Client: The target is a hemerythrin-like domain-containing protein from Bacteroidota, and the site in question is made of helical segments and their adjoining loops.

Its sequence is: MKKLNQPPHSTFKNVNEDRRKFMKNGLFLSSFAGIAGLSLLSGCEDEAGEDVAPPEDLMREHGVLNRILLIYDTCRIHLYNGDSFNVSVLNNSANIIRNFIEDYHEKLEENYLFPRFENANVLTDLVGILRKQHLAGRNVTARIIQLANINSLTEEENARQMIELLQSFNNMYRPHEAREDTVLFPALRKIVSRNEFYALGEDFEKKERELFGQDGFEGIVEKVAALEKQLGIYDLSQFTPQILTD

The starting binder is a 124-residue nanobody (VHH): QVQLQESGGGLVQPGSSLRLSCAASGFTFNRYAMHWVRQAPGKGPEWVSSINRNGDRTNYATSVKGRFSISRDNPSKTLYLQMNSLRPEDSAVYYCAASPAWIEDDDPSFFKYRGQGTQVTVSS

A model of the two together, with the target as the first chain:
Amino acid sequence: MKKLNQPPHSTFKNVNEDRRKFMKNGLFLSSFAGIAGLSLLSGCEDEAGEDVAPPEDLMREHGVLNRILLIYDTCRIHLYNGDSFNVSVLNNSANIIRNFIEDYHEKLEENYLFPRFENANVLTDLVGILRKQHLAGRNVTARIIQLANINSLTEEENARQMIELLQSFNNMYRPHEAREDTVLFPALRKIVSRNEFYALGEDFEKKERELFGQDGFEGIVEKVAALEKQLGIYDLSQFTPQILTD
Amino acid sequence: QVQLQESGGGLVQPGSSLRLSCAASGFTFNRYAMHWVRQAPGKGPEWVSSINRNGDRTNYATSVKGRFSISRDNPSKTLYLQMNSLRPEDSAVYYCAASPAWIEDDDPSFFKYRGQGTQVTVSS
């Protein structure tokens, strides 16, 4: 068992306004060029209007993942407490994970991002862990989909297994995406040329359109919002802490 | 093994009261919604009443509303049906039944467990 786990996600330089909403808001780097050219203040230039940085696309897709992690927690709590919920919400959420996160987002990382780090011999220990976690996540999702139906979940043993699957998925993916956001994605610009960096961004958007159509990301976000509404967790204000004296 | 054991039935005159009990074992009682279903000879089963896992929501068939009261005691794993103002048409075998509370499906025909029943006969 490997003992390198730790706590919990990155910044970008300024970008011009375009139709894309900028997300706002740390390593284990094994090998940096020791040249004075390494700067944490470097950013991407997004002046061509439609240019998209690859980390920006990947990080907004992590937003979809994060919203589903909340759905999973909510379903897990209902199962644990014995409170009623619509099982189809869980099934539909798991299929978004399979189709949008695992078969699309993670394939972009595995086919285009991870090999560049491996070839550059940069962050290879992290990439190795991330690859293993992608495989484990796919196995967990397969089990979730298998059990996410009324016939299976009426059996108490299956409901108990589902509680464990949802917890394990969330426990792995929260630190997984935080490390990608804060360590891996910011390092990409330092291991590829500027031209390659923006070519990757264009390739990612083209792939998204090919797989999910013209409103690909926005369509997935609408589906997630609908699932949140069915669970009664769409209204963000309910998560504001209530601070009580004594 | 799961057991639901009804008791408290009997032969009574119209206008009388009866209290049925259902003792549950072999499953986690407070994770289940509980139900009463009745069946008269030669007829199909008829849903009577339901109660959620913690007892704060109840529903009744129109034919018994206002006369019957469902309750549960989770520590003793017991379901109750208080039946007042009994009528001859209430005569039936009364069964308790359980369904998983964590499933959003209150179809009365979907019960995971059902007891053996207790006879209630209302006649003059």
């Amino acid at each position: 068992m490997k003992k390198l786990n730790q706590p919990p996600h990155s910044t970008f330089k300024n970008v011009n306004e375009d139709r894309r909403k900028f997300m706002k808001n740390g390593l284990f780097l094994s090998s940096f060029a020791g040249i004075a050219g390494l700067s944490l203040l470097s950013g991407c230039e997004d002046e061509a209007g439609e240019d998209v940085a690859p980390p920006e696309d990947l990080m907004r897709e992590h937003g979809v993942l994060n919203r589903i992690l909340l759905i999973y927690d909510t379903c897990r709590i209902h199962l644990y407490n014995g409170d009623s919920f619509n099982v189809s919400v869980l099934n539909n959420s798991a299929n978004i994970i399979r189709n949008f996160i695992e078969d699309y987002h993670e394939k972009l990382e595995e086919n285009y991002l991870f090999p560049r780090f491996e070839n550059a011999n940069v962050l290879t220990d992290l990439v190795g862990i991330l690859r293993k976690q992608h495989l484990a996540g796919r196995n967990v999702t397969a089990r979730i989909i298998q059990l996410a139906n009324i016939n299976s979940l009426t059996e108490e043993e299956n409901a108990r297994q589902m509680i464990e699957l949802l917890q394990s998925f969330n426990n792995m993916y929260r630190p997984h995406e935080a490390r990608e956001d804060t360590v891996l994605f910011p390092a990409l610009r330092k291991i590829v040329s500027r031209n390659e960096f923006y070519a990757l961004g264009e390739d990612f958007e083209k792939k998204e359109r090919e797989l999910f159509g013209q409103d690909g990301f926005e369509g997935i976000v609408e589906k997630v919002a609908a699932l949140e509404k069915q669970l009664g967790i769409y209204d963000l204000s309910q998560f504001t802490p209530q601070i009580l004296t004594d | 093994q799961v057991q639901l054991q009804e008791s408290g039935g009997g032969l009574v005159q119209p206008g009388s009261s009866l209290r049925l009990s259902c003792a549950a074992s072999g499953f986690t009682f407070n994770r289940y919604a509980m139900h009463w279903v009745r069946q008269a000879p030669g007829k199909g089963p008829e849903w009577v009443s339901s109660i959620n896992r913690n007892g704060d929501r109840t529903n009744y068939a129109t034919s018994v509303k206002g006369r019957f009261s469902i309750s549960r005691d989770n520590p003793s794993k017991t379901l109750y049906l208080q039946m007042n103002s009994l009528r001859p048409e209430d005569s039936a075998v009364y069964y308790c039944a359980a369904s998983p509370a964590w499933i959003e499906d209150d179809d009365p025909s979907f019960f995971k467990y059902r007891g053996q029943g207790t006879q209630v006969t209302v006649s003059s």

How should I read the comparisons?

Consultant: All structures and binding effects here are computed predictions, not measurements. Each step makes a replacement in the template, meaning the best design so far, and is judged against it. Numbering is sequential along each chain and follows no antibody scheme.

Client: What does S99->T do in the binder's CDR3?

Consultant: The predicted effect is positive, and this becomes the template. The starting design cannot be placed reliably on the target, and T99 makes no consistent contact, so the contacts don't explain the gain.

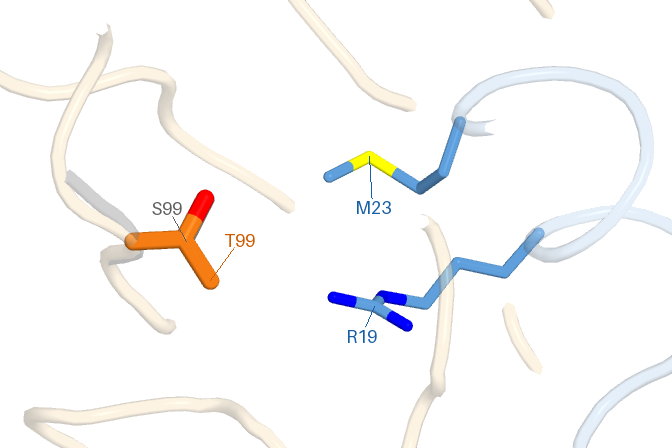
S99->T with the old binder overlaid on the new pose, showing the old side chain in gray, the new in orange and target R19 and M23 in blue. These views use one predicted model apiece and draw its polar contacts as dashes; only those that persist from model to model count as bonds in the text.

Client: And F111->L, further along CDR3?

Consultant: Predicted binding is essentially unchanged, so the template keeps F111. The phenylalanine has no steady target contact. With leucine the pose shifts: binder L111, V37 and P45 lie against target L4, and binder W47 meets target P7. These contacts near the target's N-terminus bring no evident advantage.

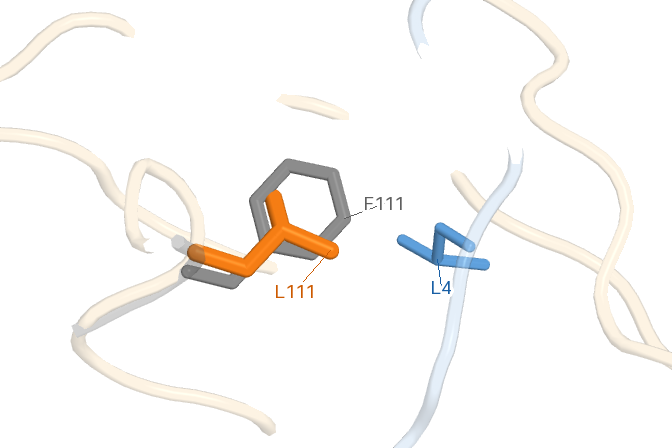
F111->L beside target L4, with the old binder overlaid on the new pose.

Client: What about I103->V, in the same loop?

Consultant: It is predicted to destabilize the complex greatly, and I103 stays. The isoleucine rests on target I150 and L153, whereas the valine variant has no dependable pose. Valine is just one carbon smaller, which suggests that this hydrophobic patch needs the longer reach.

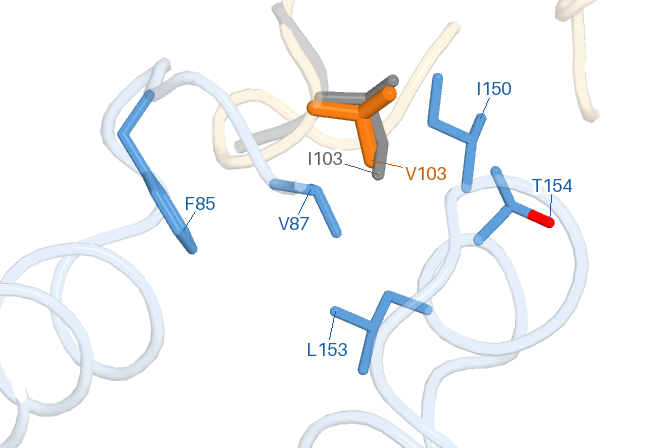
I103->V with target F85, V87, I150, L153 and T154.

Client: How does its neighbor respond to W102->Y?

Consultant: The design is far more likely to bind, by the model, and Y102 is carried forward. Both rings touch target L79, G82 and A159, and both residues hydrogen-bond to the backbones of target F85 and L153. Tyrosine, however, packs against L153 where tryptophan packs against E156.

The pose also shifts. Binder F110 moves from target T154 to N151, binder K112 switches its salt bridge from target E155 to E156, and binder R31 loses a hydrogen bond to the target's L79 backbone. The smaller ring may fit better between the two stretches of the site, though the rearrangement could also contribute.

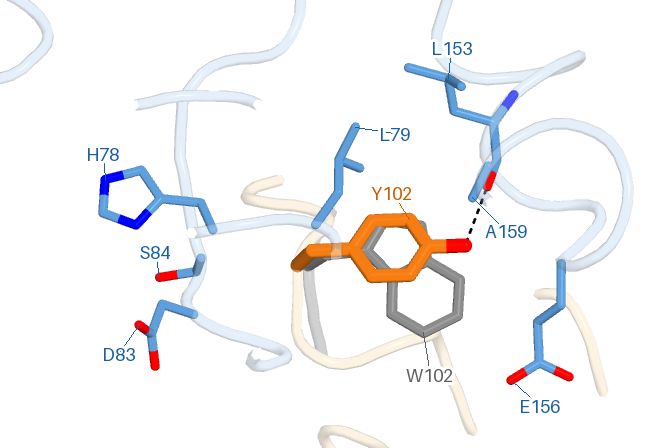
W102->Y among target H78, L79, D83, S84, L153, E156 and A159.

Client: Turning to CDR1, what happens with Y32->L?

Consultant: The predicted effect is strongly negative, so the template is unchanged. Y32 both lies against target E156 and hydrogen-bonds to it, while the leucine variant cannot be positioned with confidence. Leucine has neither the flat ring nor the hydroxyl, and losing that combination is the likely cause.

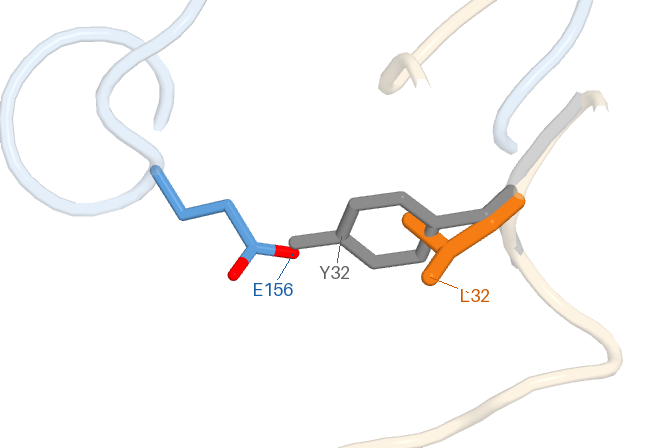
Y32->L near target E156, with the variant overlaid on the earlier design's pose.

Client: Back in CDR3, what does Y102->K do?

Consultant: By the model, it makes binding much less likely, and Y102 remains. The tyrosine's contacts with target L79, G82, F85, L153 and A159 give way to no reliable pose at all. A flexible, charged chain is probably a poor substitute for a ring among mostly nonpolar neighbors.

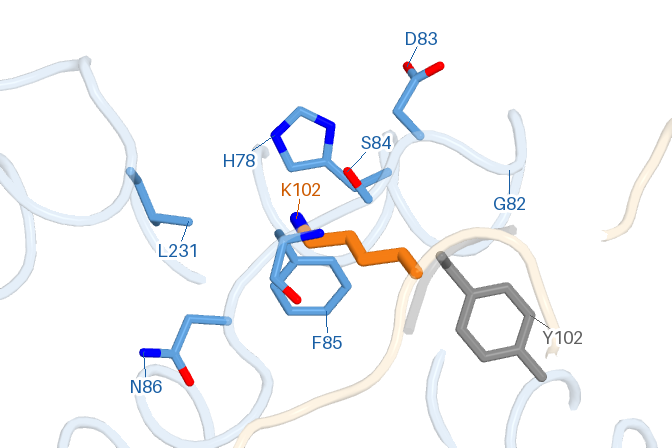
Y102->K overlaid on the earlier design's pose, with target H78, G82, D83, S84, F85 and N86.

Client: How does F110->H fare, also in CDR3?

Consultant: This replacement is predicted to stabilize the complex and joins the template. Phenylalanine touches target I150 and N151. Histidine keeps only I150, while binder I103 gains contact with target T154. A smaller, more polar ring may let the loop settle more favorably, even though it touches less itself.

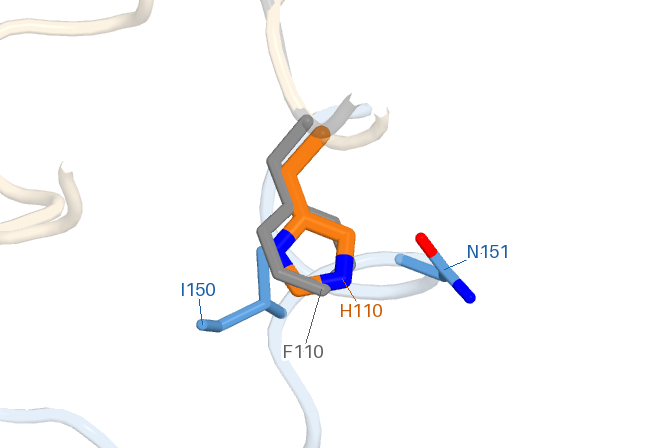
F110->H beside target I150 and N151.

Client: What if position 99 changes again, with T99->I?

Consultant: The predicted effect is positive, and the template takes I99. Threonine has no lasting target contact, but isoleucine reaches target T154. It keeps threonine's branched shape while being larger and nonpolar, which plausibly helps it meet the methyl group of T154.

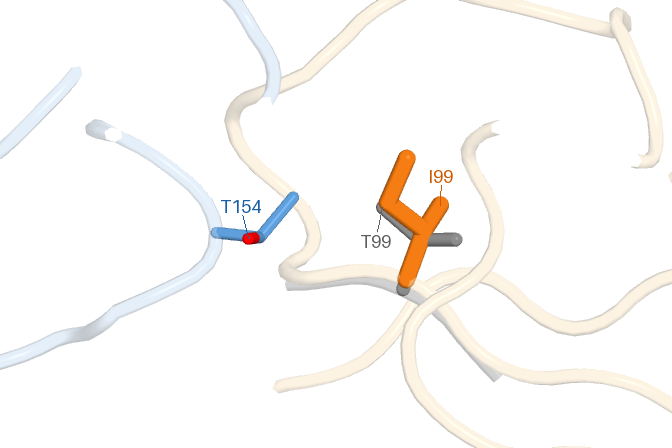
T99->I next to target T154.

Client: And Y102->W in this background?

Consultant: The variant is less likely to bind, by the model, so tyrosine stays. Tryptophan again packs against target E156 in place of L153. Binder R53 gains contact with target G82, but binder R31 loses its hydrogen bond to the target's N81 backbone, and binder Y32 stops packing against E156. The bulkier ring may be disturbing CDR1.

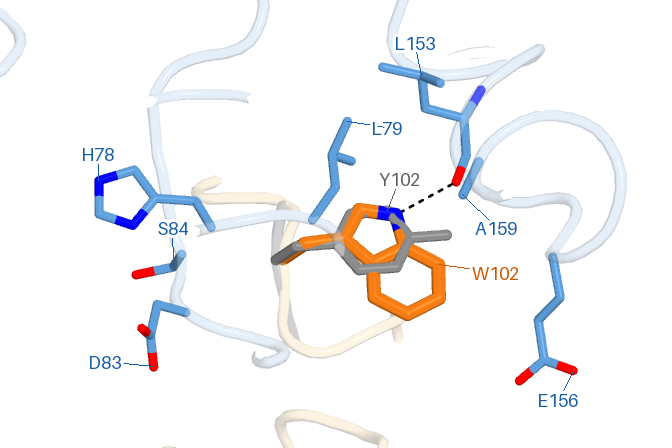
Y102->W among target H78, L79, D83, S84, L153, E156 and A159.

Client: What comes of K112->N, near the end of CDR3?

Consultant: It is predicted to destabilize the complex, and K112 is retained. Either residue hydrogen-bonds to the backbone of target T154, but neutral asparagine cannot reproduce lysine's salt bridge with target E155. Packing between binder Y32 and target E156 also disappears. The positive charge appears useful beside this acidic stretch.

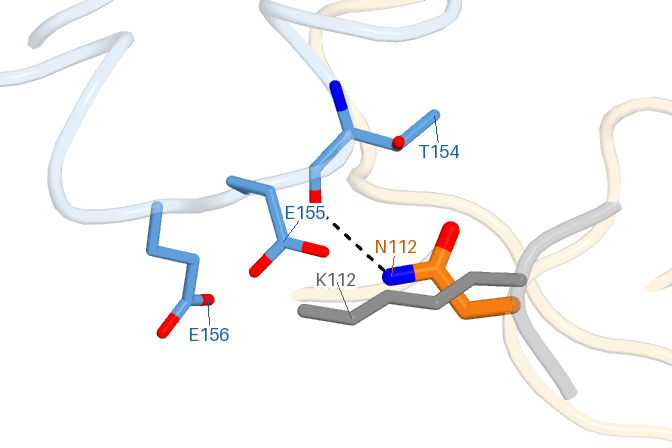
K112->N with target T154, E155 and E156.

Client: What does Y32->R do in CDR1?

Consultant: This step has a large negative predicted effect and is not kept. Arginine forms a salt bridge with target E156, replacing tyrosine's hydrogen bond and packing. Hydrogen bonds to the target backbone are also lost, from binder A101 to S84 and from binder K112 to T154. Pairing the charges apparently fails to make up for those losses.

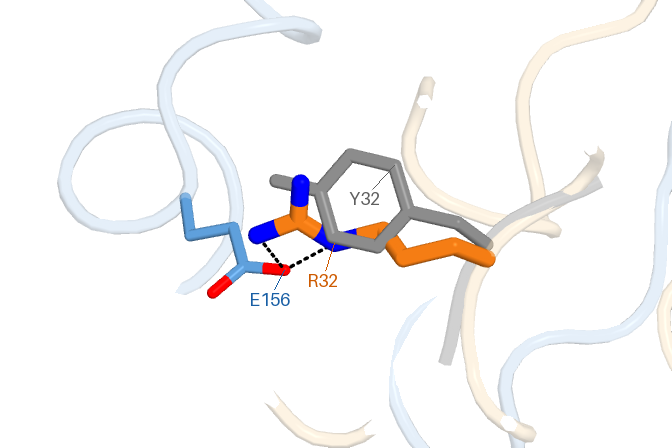
Y32->R beside target E156.

Client: And Y32->K?

Consultant: The predicted effect is negative, though less severe, and Y32 stays. Lysine also trades tyrosine's contacts for a salt bridge with target E156. Binder Y102 gains packing against target F85, but binder K112 again loses its bond to the T154 backbone. Together, leucine, arginine and lysine suggest that neither hydrophobicity nor charge alone can replace tyrosine here.

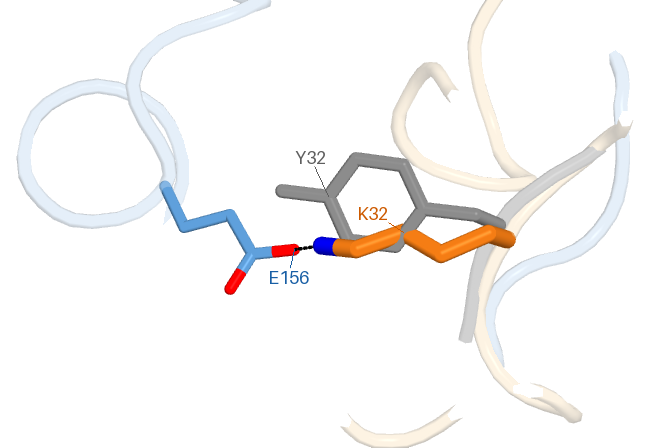
Y32->K beside target E156.

Client: How about P100->L in CDR3?

Consultant: It is predicted to destabilize the complex substantially, so the template keeps P100. Proline contacts target T154, and leucine contacts both T154 and E156, while binder Y102 adds packing against target F85. In CDR1, Y32 loses its hydrogen bond to E156, and R31 exchanges its bonds to the backbones of target Y80 and N81 for a salt bridge with E156. Leucine may crowd that glutamate, and the loop may also miss proline's rigidity.

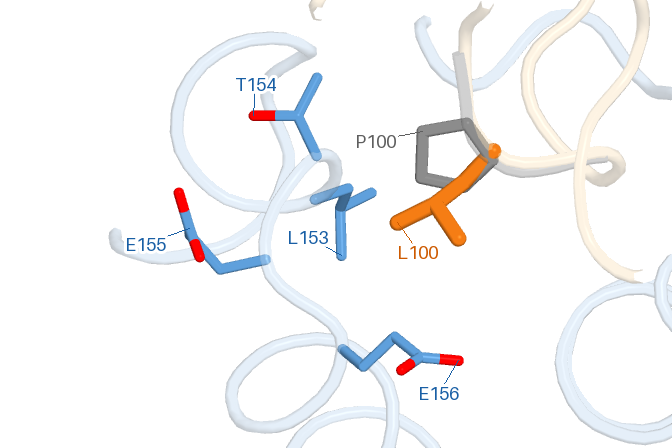
P100->L with target L153, T154, E155 and E156.

Client: What is the result of Y102->E?

Consultant: Binding becomes far less likely, by the model, and the template stands. Tyrosine bridges the target's L79 and L153 regions, whereas the glutamate variant has no trustworthy pose. Since either charge fares badly here, the likely problem is losing the ring and burying a charge.

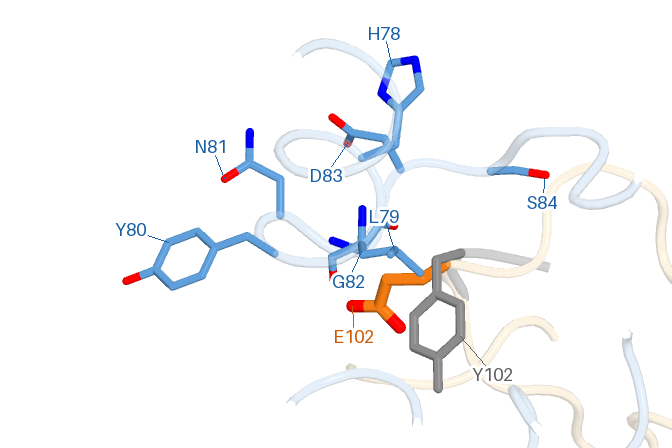
Y102->E overlaid on the earlier design's pose, with target residues H78 through S84.

Client: Which design ranks highest overall?

Consultant: The one carrying S99->I + W102->Y + F110->H relative to the start. By the model it is far more likely to bind than the starting design, and its interface is predicted with confidence.

Its sequence is: QVQLQESGGGLVQPGSSLRLSCAASGFTFNRYAMHWVRQAPGKGPEWVSSINRNGDRTNYATSVKGRFSISRDNPSKTLYLQMNSLRPEDSAVYYCAAIPAYIEDDDPSHFKYRGQGTQVTVSS

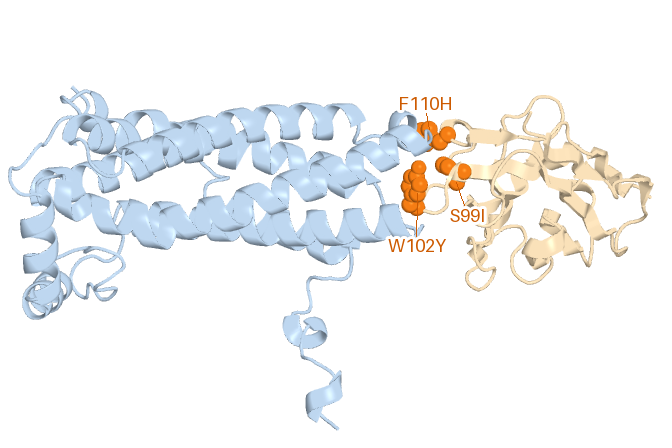
The whole final complex, with the target pale blue, the binder pale orange and side chains that differ from the start as orange spheres.

Client: So what does this target want from a binder?

Consultant: The predictions favor an interface carried mainly by CDR3. Position 102 suits an aromatic ring, tyrosine over tryptophan, set among target L79, G82, L153 and A159. Isoleucine at 103 covers target I150, L153 and T154, and isoleucine at 99 and proline at 100 also meet T154. Histidine is preferred to phenylalanine at 110, and lysine at 112 pairs with target E155. Binder A101, Y102 and E104 add backbone-to-backbone hydrogen bonds with target S84 and F85.

Outside CDR3, the predictions favor tyrosine at 32 against target E156, while binder R31 and R53 hydrogen-bond to the target backbone around N81. They disfavor a charge at 102, leucine or a basic residue at 32, shortening 103 to valine, leucine at 100 and asparagine at 112. An added contact or salt bridge is not expected to help when it displaces the hydrogen bonds around it.